A phenylalanine on a loop of the target, an Fe2OG dioxygenase domain-containing protein from Gossypium, offers a binder two kinds of contact: a ring to pack against and a backbone to hydrogen-bond with. The site around it is largely hydrophobic, and the starting design is a 66-residue minibinder built from strands and loops.

Target sequence, possibly one domain of the protein: MVANLYPPCPQPELAMGLAAHTDHGLLTLLIQNDTVGLQVLHKDKWVNIHPIPNSFLVNIGDHIEILSNGKYKSVLHRAVVNDRDVRISIALAHGPAADVAVNPAPMLLEDGQNPLAYPAIKYKEYVELQQSSKLDGKSYLEHIRNRGI

Starting binder: SKEIYIYQKKNILIVIFKFKLGGDTIIAIFILPKDDDIVKVKLYVFIKRGNKIYYKKYKAYVPFNN

This is the structural model for those sequences.
């Protein structure tokens, strides 16, 4: 569980609350106040996500993309700041066990026409390699697509 | 121990987390449709405490529209 606090910033265009990234695990559950600040990359555009009252936001992580053989894409997202309101969020990340290998389930390769897009990798190794790769955002996940480790 | 079950059908992904929190067993069921434009998530949470089972449905969404 991670709690984030983003106080007002006098020049919000010059700062970033949290740099662009994807979540490493399966799903992340997000609870937030009603202040806009989460942006997602959608069709090459940064889109503001307006909080829906009394709802959980669910971010798809890297390992859902791997397990779905790319049918459900991991979301690149960032937190921006503003000059008026405090934004608060609580993130509950859910991932596989550290020593569990993650690969697409066989039935996700229906008709035998969907080739494997991702190598099998243990979750711990994925996190370690992603952190050591110096690739930003979703670039590491794209790097391992269609390649071995 | 934490248990994770994933089932994919043609246009639905079902992700199930089973874990213990305090003395309770939690089962959280996420149902994600395959829809690039509108992503509505069904979230069901079952809590087992002793012989009692509590159930709640929550509103959830994926943050992107197409």
């Amino acid at each position: 569980m991670v709690a984030n606090l983003y106080p007002p910033c006098p020049q919000p265009e010059l700062a970033m609350g949290l740099a662009a990234h994807t979540d490493h695990g399966l799903l992340t559950l997000l609870i937030q106040n009603d202040t806009v600040g989460l942006q997602v990359l959608h069709k090459d555009k940064w889109v503001n996500i307006h909080p829906i009252p009394n709802s959980f936001l669910v971010n798809i992580g890297d390992h859902i993309e791997i397990l779905s053989n790319g049918k459900y894409k991991s979301v690149l997202h960032r937190a921006v700041v503003n000059d008026r309101d405090v934004r608060i969020s609580i993130a509950l990340a859910h991932g596989p066990a550290a020593d569990v290998a993650v690969n697409p389930a066989p039935m996700l390769l229906e008709d035998g026409q969907n080739p494997l897009a991702y190598p099998a990798i243990k979750y711990k190794e994925y996190v370690e390699l992603q952190q050591s790769s110096k690739l930003d955002g979703k670039s590491y996940l794209e790097h391992i697509r269609n390649r071995g480790i | 121990s934490k248990e994770i079950y994933i089932y994919q059908k043609k246009n639905i992904l079902i992700v199930i987390f089973k874990f213990k929190l305090g003395g309770d067993t939690i089962i959280a069921i996420f149902i994600l449709p395959k829809d690039d434009d509108i992503v509505k998530v069904k979230l069901y949470v079952f809590i087992k405490r002793g012989n009692k089972i509590y159930y709640k449905k929550y509103k959830a969404y994926v943050p992107f529209n197409n």

That phenylalanine is target F56. Binder L43, Y58, A60 and Y61 gather around it, while the binder's first three strands cover a surface that includes target L26, L27, L29, I64, Y72 and H94. Each round makes one or two swaps in the reference, the best binder so far. All structures and outcomes are computed, with each verdict resting on a predicted interface's score and none on experiment.

## Round 1: L43K

L43K is predicted to be strongly deleterious. Leucine on the binder's fourth strand rests against target F56, whereas the lysine variant cannot be placed reliably on the target. The likely cost is burying a charge beside an aromatic ring and its nonpolar neighbours.

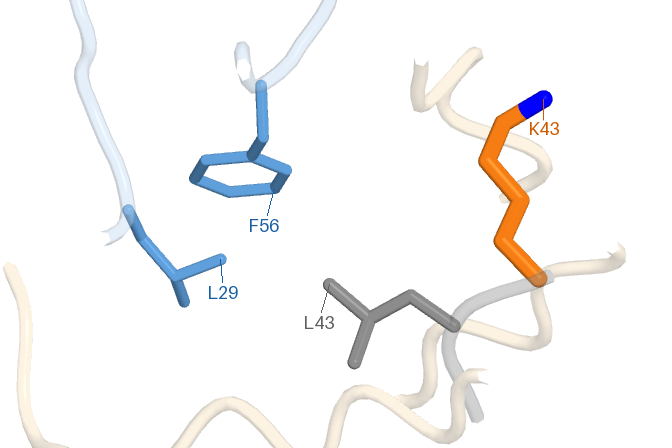
L43K beside target L29 and F56, with the old side chain gray, the new one orange and target residues blue, as in all close-ups. Each close-up shows one of several predicted models, with close polar atoms joined by dashes; the text follows the consensus of the predictions, so the two can differ.

## Round 2: K59H

K59H scores about level with the reference and is not kept. Histidine gives up lysine's packing on target S55 but retains the main-chain hydrogen bond with target F56. That bond needs no particular side chain, which may explain the tolerance.

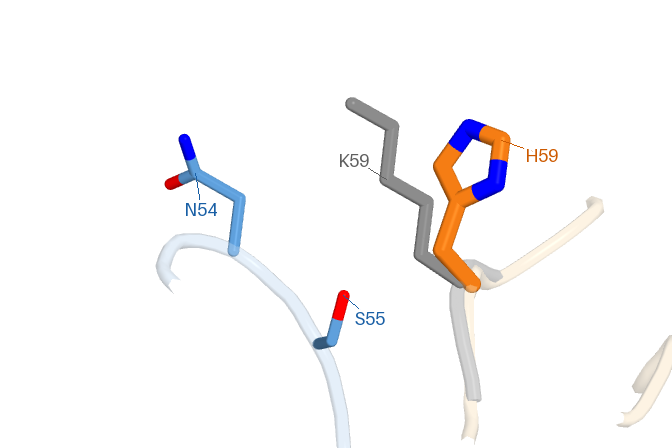
K59H with target N54 and S55.

## Round 3: F30K

F30K scores below the reference. Phenylalanine on the third strand covers target L27, L29 and V58, while lysine finds no lasting partner. Other contacts shift: binder I4 and V15 leave target L26 and L27, respectively, and binder F19 and I27 reach target H94. The gains apparently fail to compensate for uncovering a hydrophobic patch.

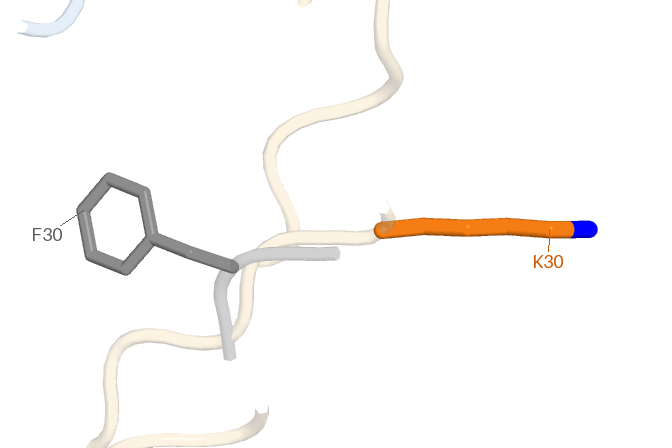
F30K, with the old binder overlaid on the new pose and no target residue near enough to draw.

## Round 4: L32K/Y61M

L32K/Y61M is far inferior by the score. Binder L32 packs against target I60 and makes a backbone hydrogen bond to target Y72, whereas K32 only grazes that tyrosine. Binder M61 preserves the main-chain bonds to target F56 and V58 and touches target I49 and I52, but loses packing on target S55, F56 and L57. Either the new charge or the missing ring could be responsible.

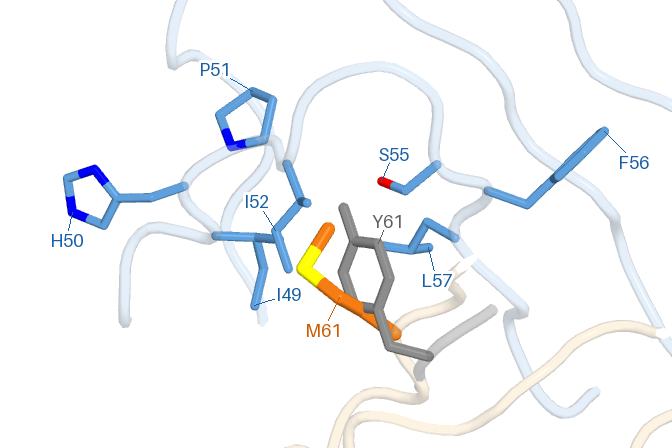
Y61M among target I49, I52, S55, F56 and L57.

## Round 5: Y61F

Y61F is predicted to be neutral, so tyrosine stays. Phenylalanine holds both main-chain bonds and still meets target I52 and S55, although packing on target F56 and L57 lapses. The hydroxyl therefore seems dispensable in this background.

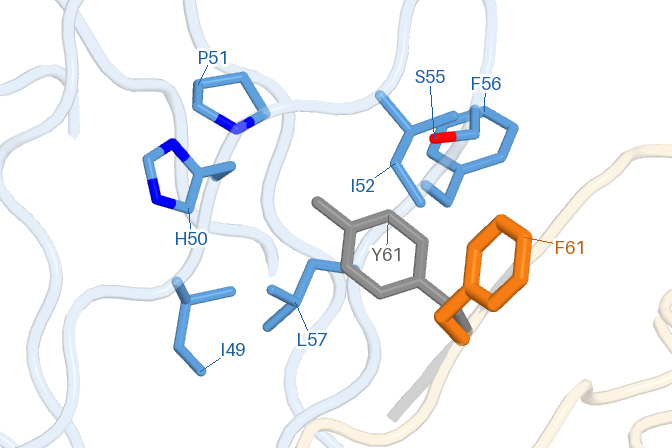
Y61F among target I52, S55, F56 and L57.

## Round 6: L13M/F17H

L13M/F17H is expected to reduce affinity. On the second strand, methionine keeps contact with target I64 and Y72 and adds S68, but the backbone hydrogen bond to Y72 disappears. Histidine forms a hydrogen bond to target H94 while surrendering phenylalanine's contacts with target L26 and L27. Trading nonpolar coverage for a polar bond may be unfavorable, though neither swap is tested alone.

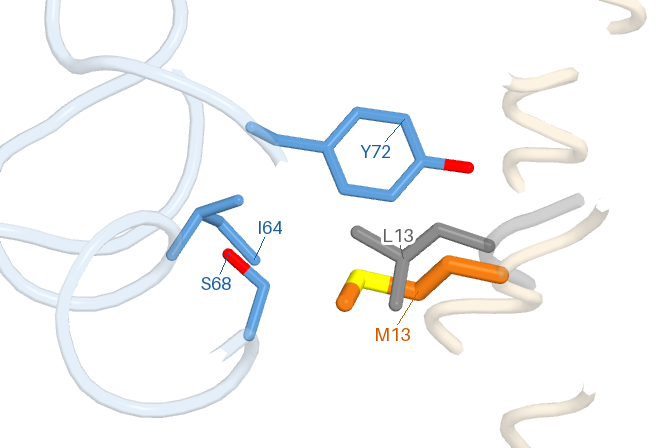
L13M with target I64, S68 and Y72.

## Round 7: I12Y/F64N

I12Y/F64N leaves the score essentially unchanged and is not carried forward. Binder position 12 only brushes target Y72 with either side chain. Binder F64 lies against target V40 and H42, and asparagine makes no stable contact in its place, suggesting that this packing contributes little.

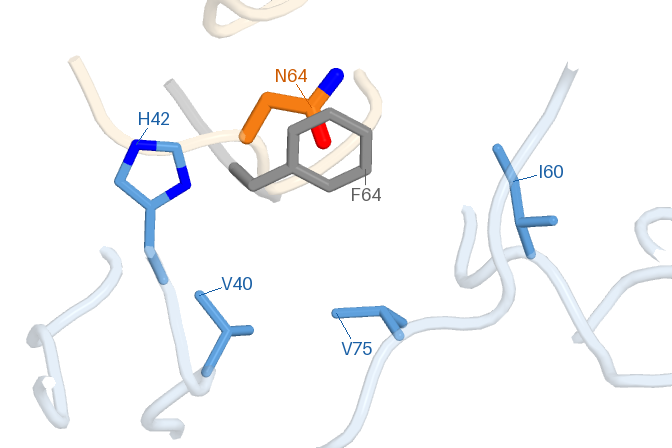
F64N with target V40, H42, I60 and V75.

## Round 8: K10R

The prediction for K10R is neutral, and the reference stands. Lysine in this binder loop has no consistent partner, while the arginine variant gains a backbone hydrogen bond to target K71. Such a bond may do little more than replace one with water.

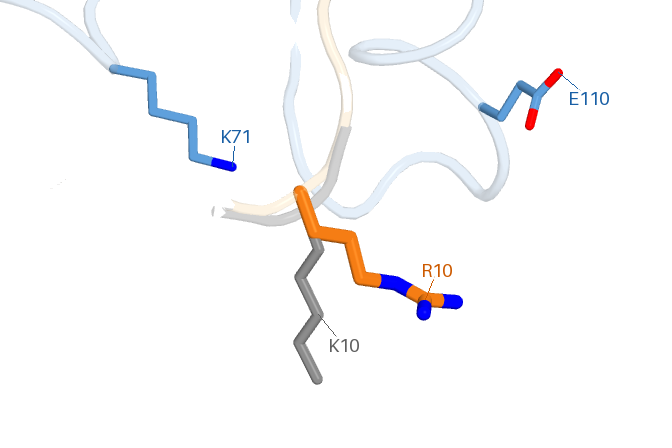
K10R near target K71 and E110.

## Round 9: K34Q

K34Q scores on a par with the reference and is set aside. Glutamine retains lysine's packing on target K71 and Y72 and adds hydrogen bonds to both, while binder F19 reaches target H94. Again, extra polar contacts in this region bring no evident benefit.

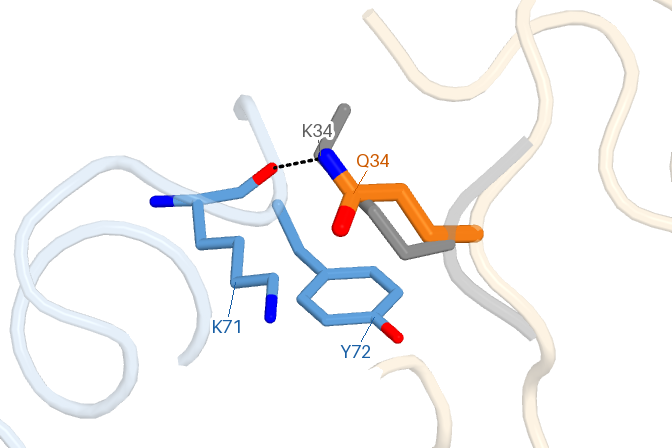
K34Q against target K71 and Y72.

## Round 10: Y61L/N65F

By the score, Y61L/N65F is inferior. Binder L61 keeps the main-chain bonds but packs only on target I52. Binder F65, replacing an unengaged asparagine, meets target I60 and Y72 and pairs with the backbone of target K73, while binder L32 loses its contact with I60. Reduced coverage at position 61 and displacement of L32 are both plausible causes.

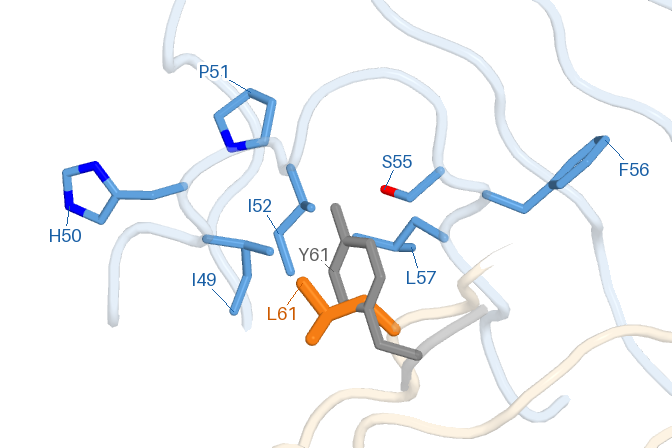
Y61L among target I52, S55, F56 and L57.

## Round 11: L13Y/F30M

L13Y/F30M scores far below the reference. Binder L13 contacts target I64 and Y72, and binder F30 spans target L27, L29 and V58, but the variant yields no trustworthy arrangement to compare. Tyrosine may be too bulky, or methionine a poor substitute for a flat ring; both ideas are conjecture.

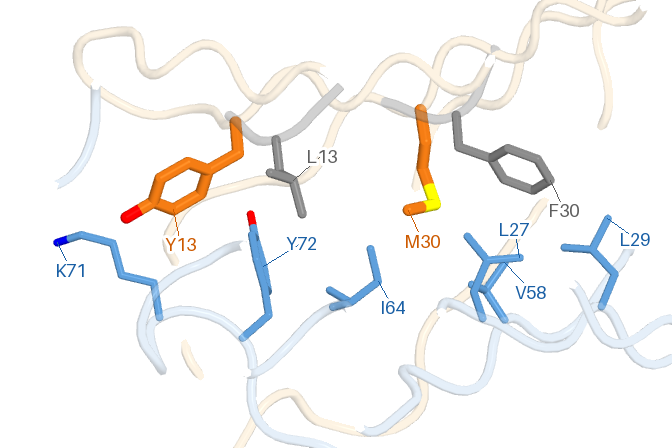
L13Y/F30M with target L27, L29, V58, I64, K71 and Y72.

## Round 12: K59M

K59M is expected to leave affinity about the same and is not adopted. Methionine reproduces both the packing on target S55 and the main-chain bond with target F56. The positive charge at this binder position appears unnecessary.

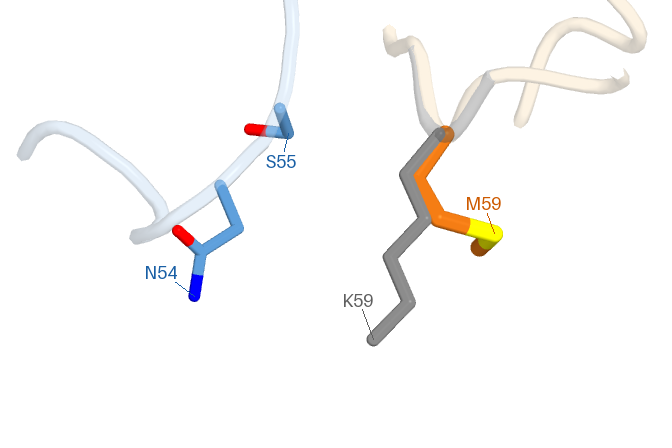
K59M with target N54 and S55.

## Round 13: Q8L/A28K

Q8L/A28K is predicted to be beneficial and becomes the reference. Leucine on the first strand keeps glutamine's contacts with target S68 and L108 and adds target Y72. Lysine on the third strand hydrogen-bonds to target H94, where alanine had no regular contact, and binder L43 gains packing on target L29. A nonpolar side chain plausibly suits the first site and a long hydrogen-bond donor the second, but the credit cannot be divided.

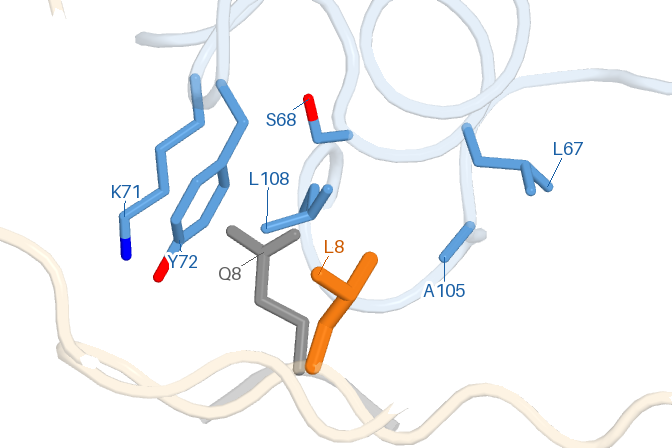
Q8L among target L67, S68, K71, Y72, A105 and L108.

## Round 14: D36L/Y58W

D36L/Y58W scores about the same as the new reference, which is retained. Binder D36 only skims target H42, and leucine there makes no persistent contact. Tryptophan lies against target F56 as tyrosine does, so the larger ring finds no additional partner.

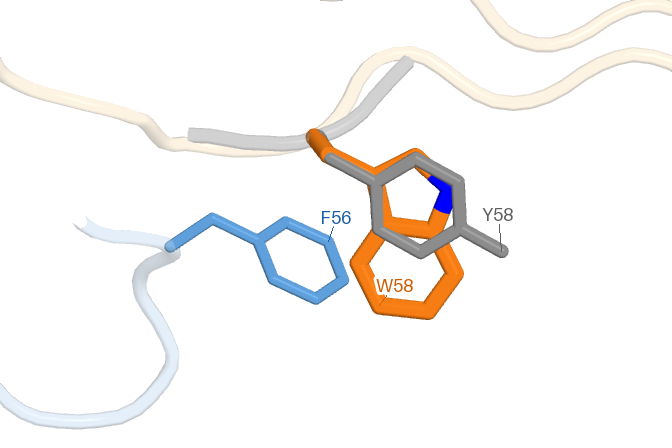
Y58W beside target F56.

## Round 15: Y58L

Y58L is neutral in the prediction and is not kept. Leucine still touches target F56, although binder L43, V62 and N65 lose contact with target F56, I60 and Y72, respectively. Together with the preceding round, this suggests that binder position 58 accepts hydrophobic side chains of varied size.

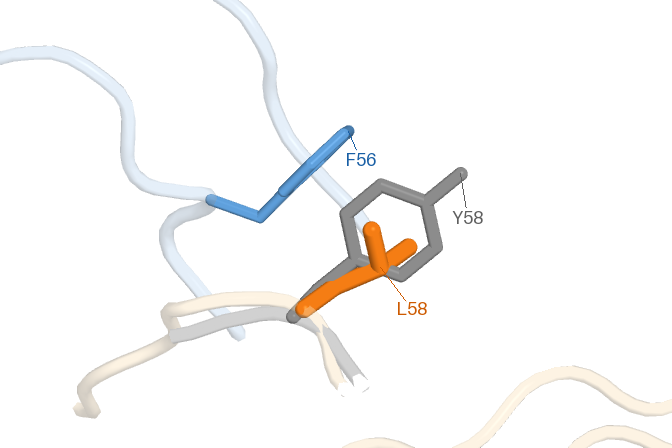
Y58L beside target F56.

## Round 16: V41L/K59R

With V41L/K59R, the score hardly moves and the reference holds. Valine's marginal contact with target V58 is absent with leucine. Arginine keeps the packing on target S55 and the main-chain bond with target F56, consistent with a mainly backbone role for binder position 59.

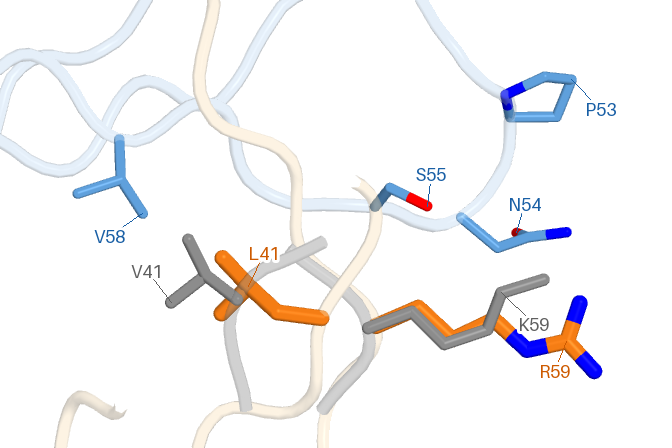
V41L/K59R with target P53, N54, S55 and V58.

## Round 17: I12M/L43I

I12M/L43I is expected to reduce affinity sharply. Binder position 12 remains at the fringe of target Y72, while isoleucine at 43 keeps target F56 but loses target L29. Binder F17 and F30 also part from target L26 and L27, respectively, and binder K28 loses its bond to target H94, despite new contacts from binder I6 and N65. Branching closer to the backbone at position 43 may unsettle the fit, though a contribution from I12M cannot be excluded.

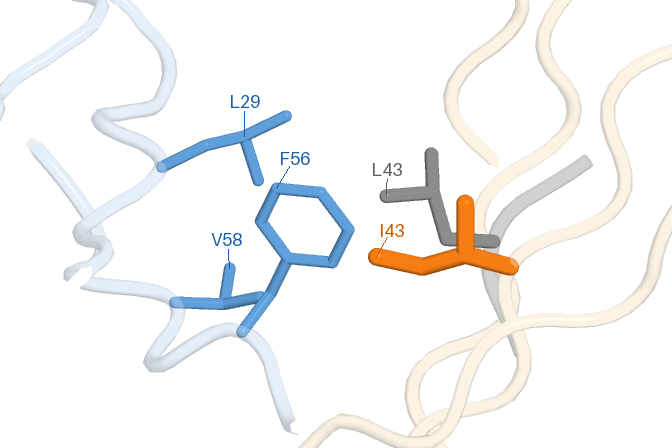
L43I with target L29, F56 and V58.

## Round 18: P33E

P33E scores above the reference and replaces it. Both proline and glutamate make only glancing contact with target Y72, so direct contacts do not explain the gain. Nearby, binder L32 and V39 now pack on that tyrosine and binder N11 makes a backbone hydrogen bond to it, while the bond from binder L13 and packing from binder N65 are lost. Replacing proline restores a backbone NH and may let the third strand settle differently.

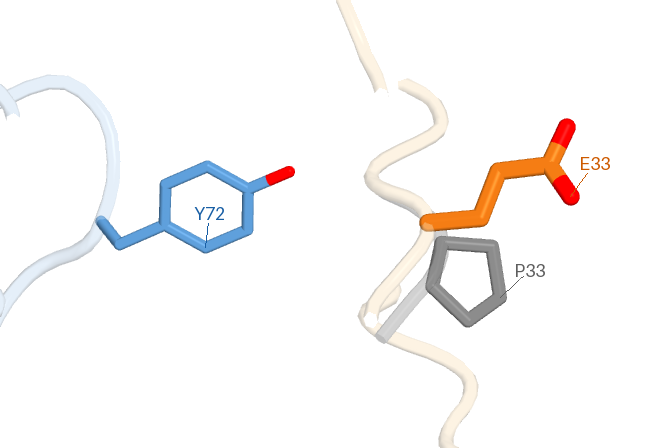
P33E near target Y72.

## The final design

The best design carries Q8L/A28K/P33E. It scores far above the starting binder, and its interface is predicted with confidence.

Final binder: SKEIYIYLKKNILIVIFKFKLGGDTIIKIFILEKDDDIVKVKLYVFIKRGNKIYYKKYKAYVPFNN

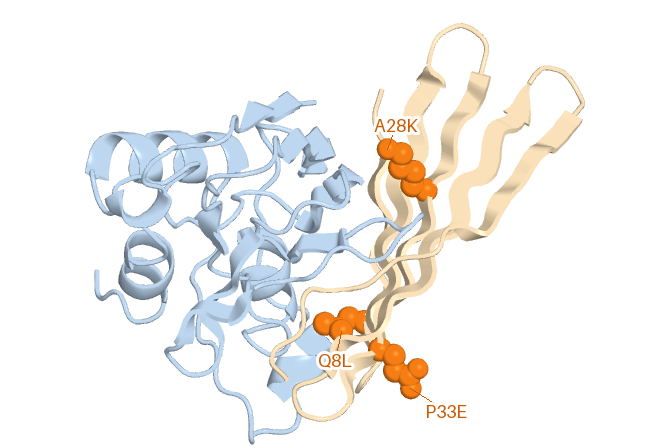
The final complex, with the target pale blue, the binder pale orange and the side chains changed by Q8L/A28K/P33E as orange spheres.

The predictions favor a continuous hydrophobic face on the binder's strands. The clearest cases are binder F30, over target L27, L29 and V58, and binder L43, against target L29 and F56: lysine at either position is predicted to be deleterious on its own. Paired swaps suggest, less directly, keeping binder L13 against target I64 and Y72, binder F17 against target L26 and H94, and binder L32 against target I60. Shape appears to matter too, since pairs containing the conservative F30M or L43I score very poorly.

Along target F56 and V58, the favored designs pair backbones through binder positions 59 and 61. Position 61 appears best served by an aromatic ring, either tyrosine or phenylalanine, whereas 58 tolerates several hydrophobic side chains and 59 both charged and uncharged ones. The predictions also favor binder L8 near target S68 and L108, together with binder K28 reaching target H94, and glutamate over proline at binder position 33.

Extra hydrogen bonds from binder positions 10 and 34 bring no predicted gain. The changes to avoid, by these predictions, are those that put charge into the hydrophobic face and, with less certainty, those that reshape its leucines or remove the large rings at binder positions 17, 30 and 61.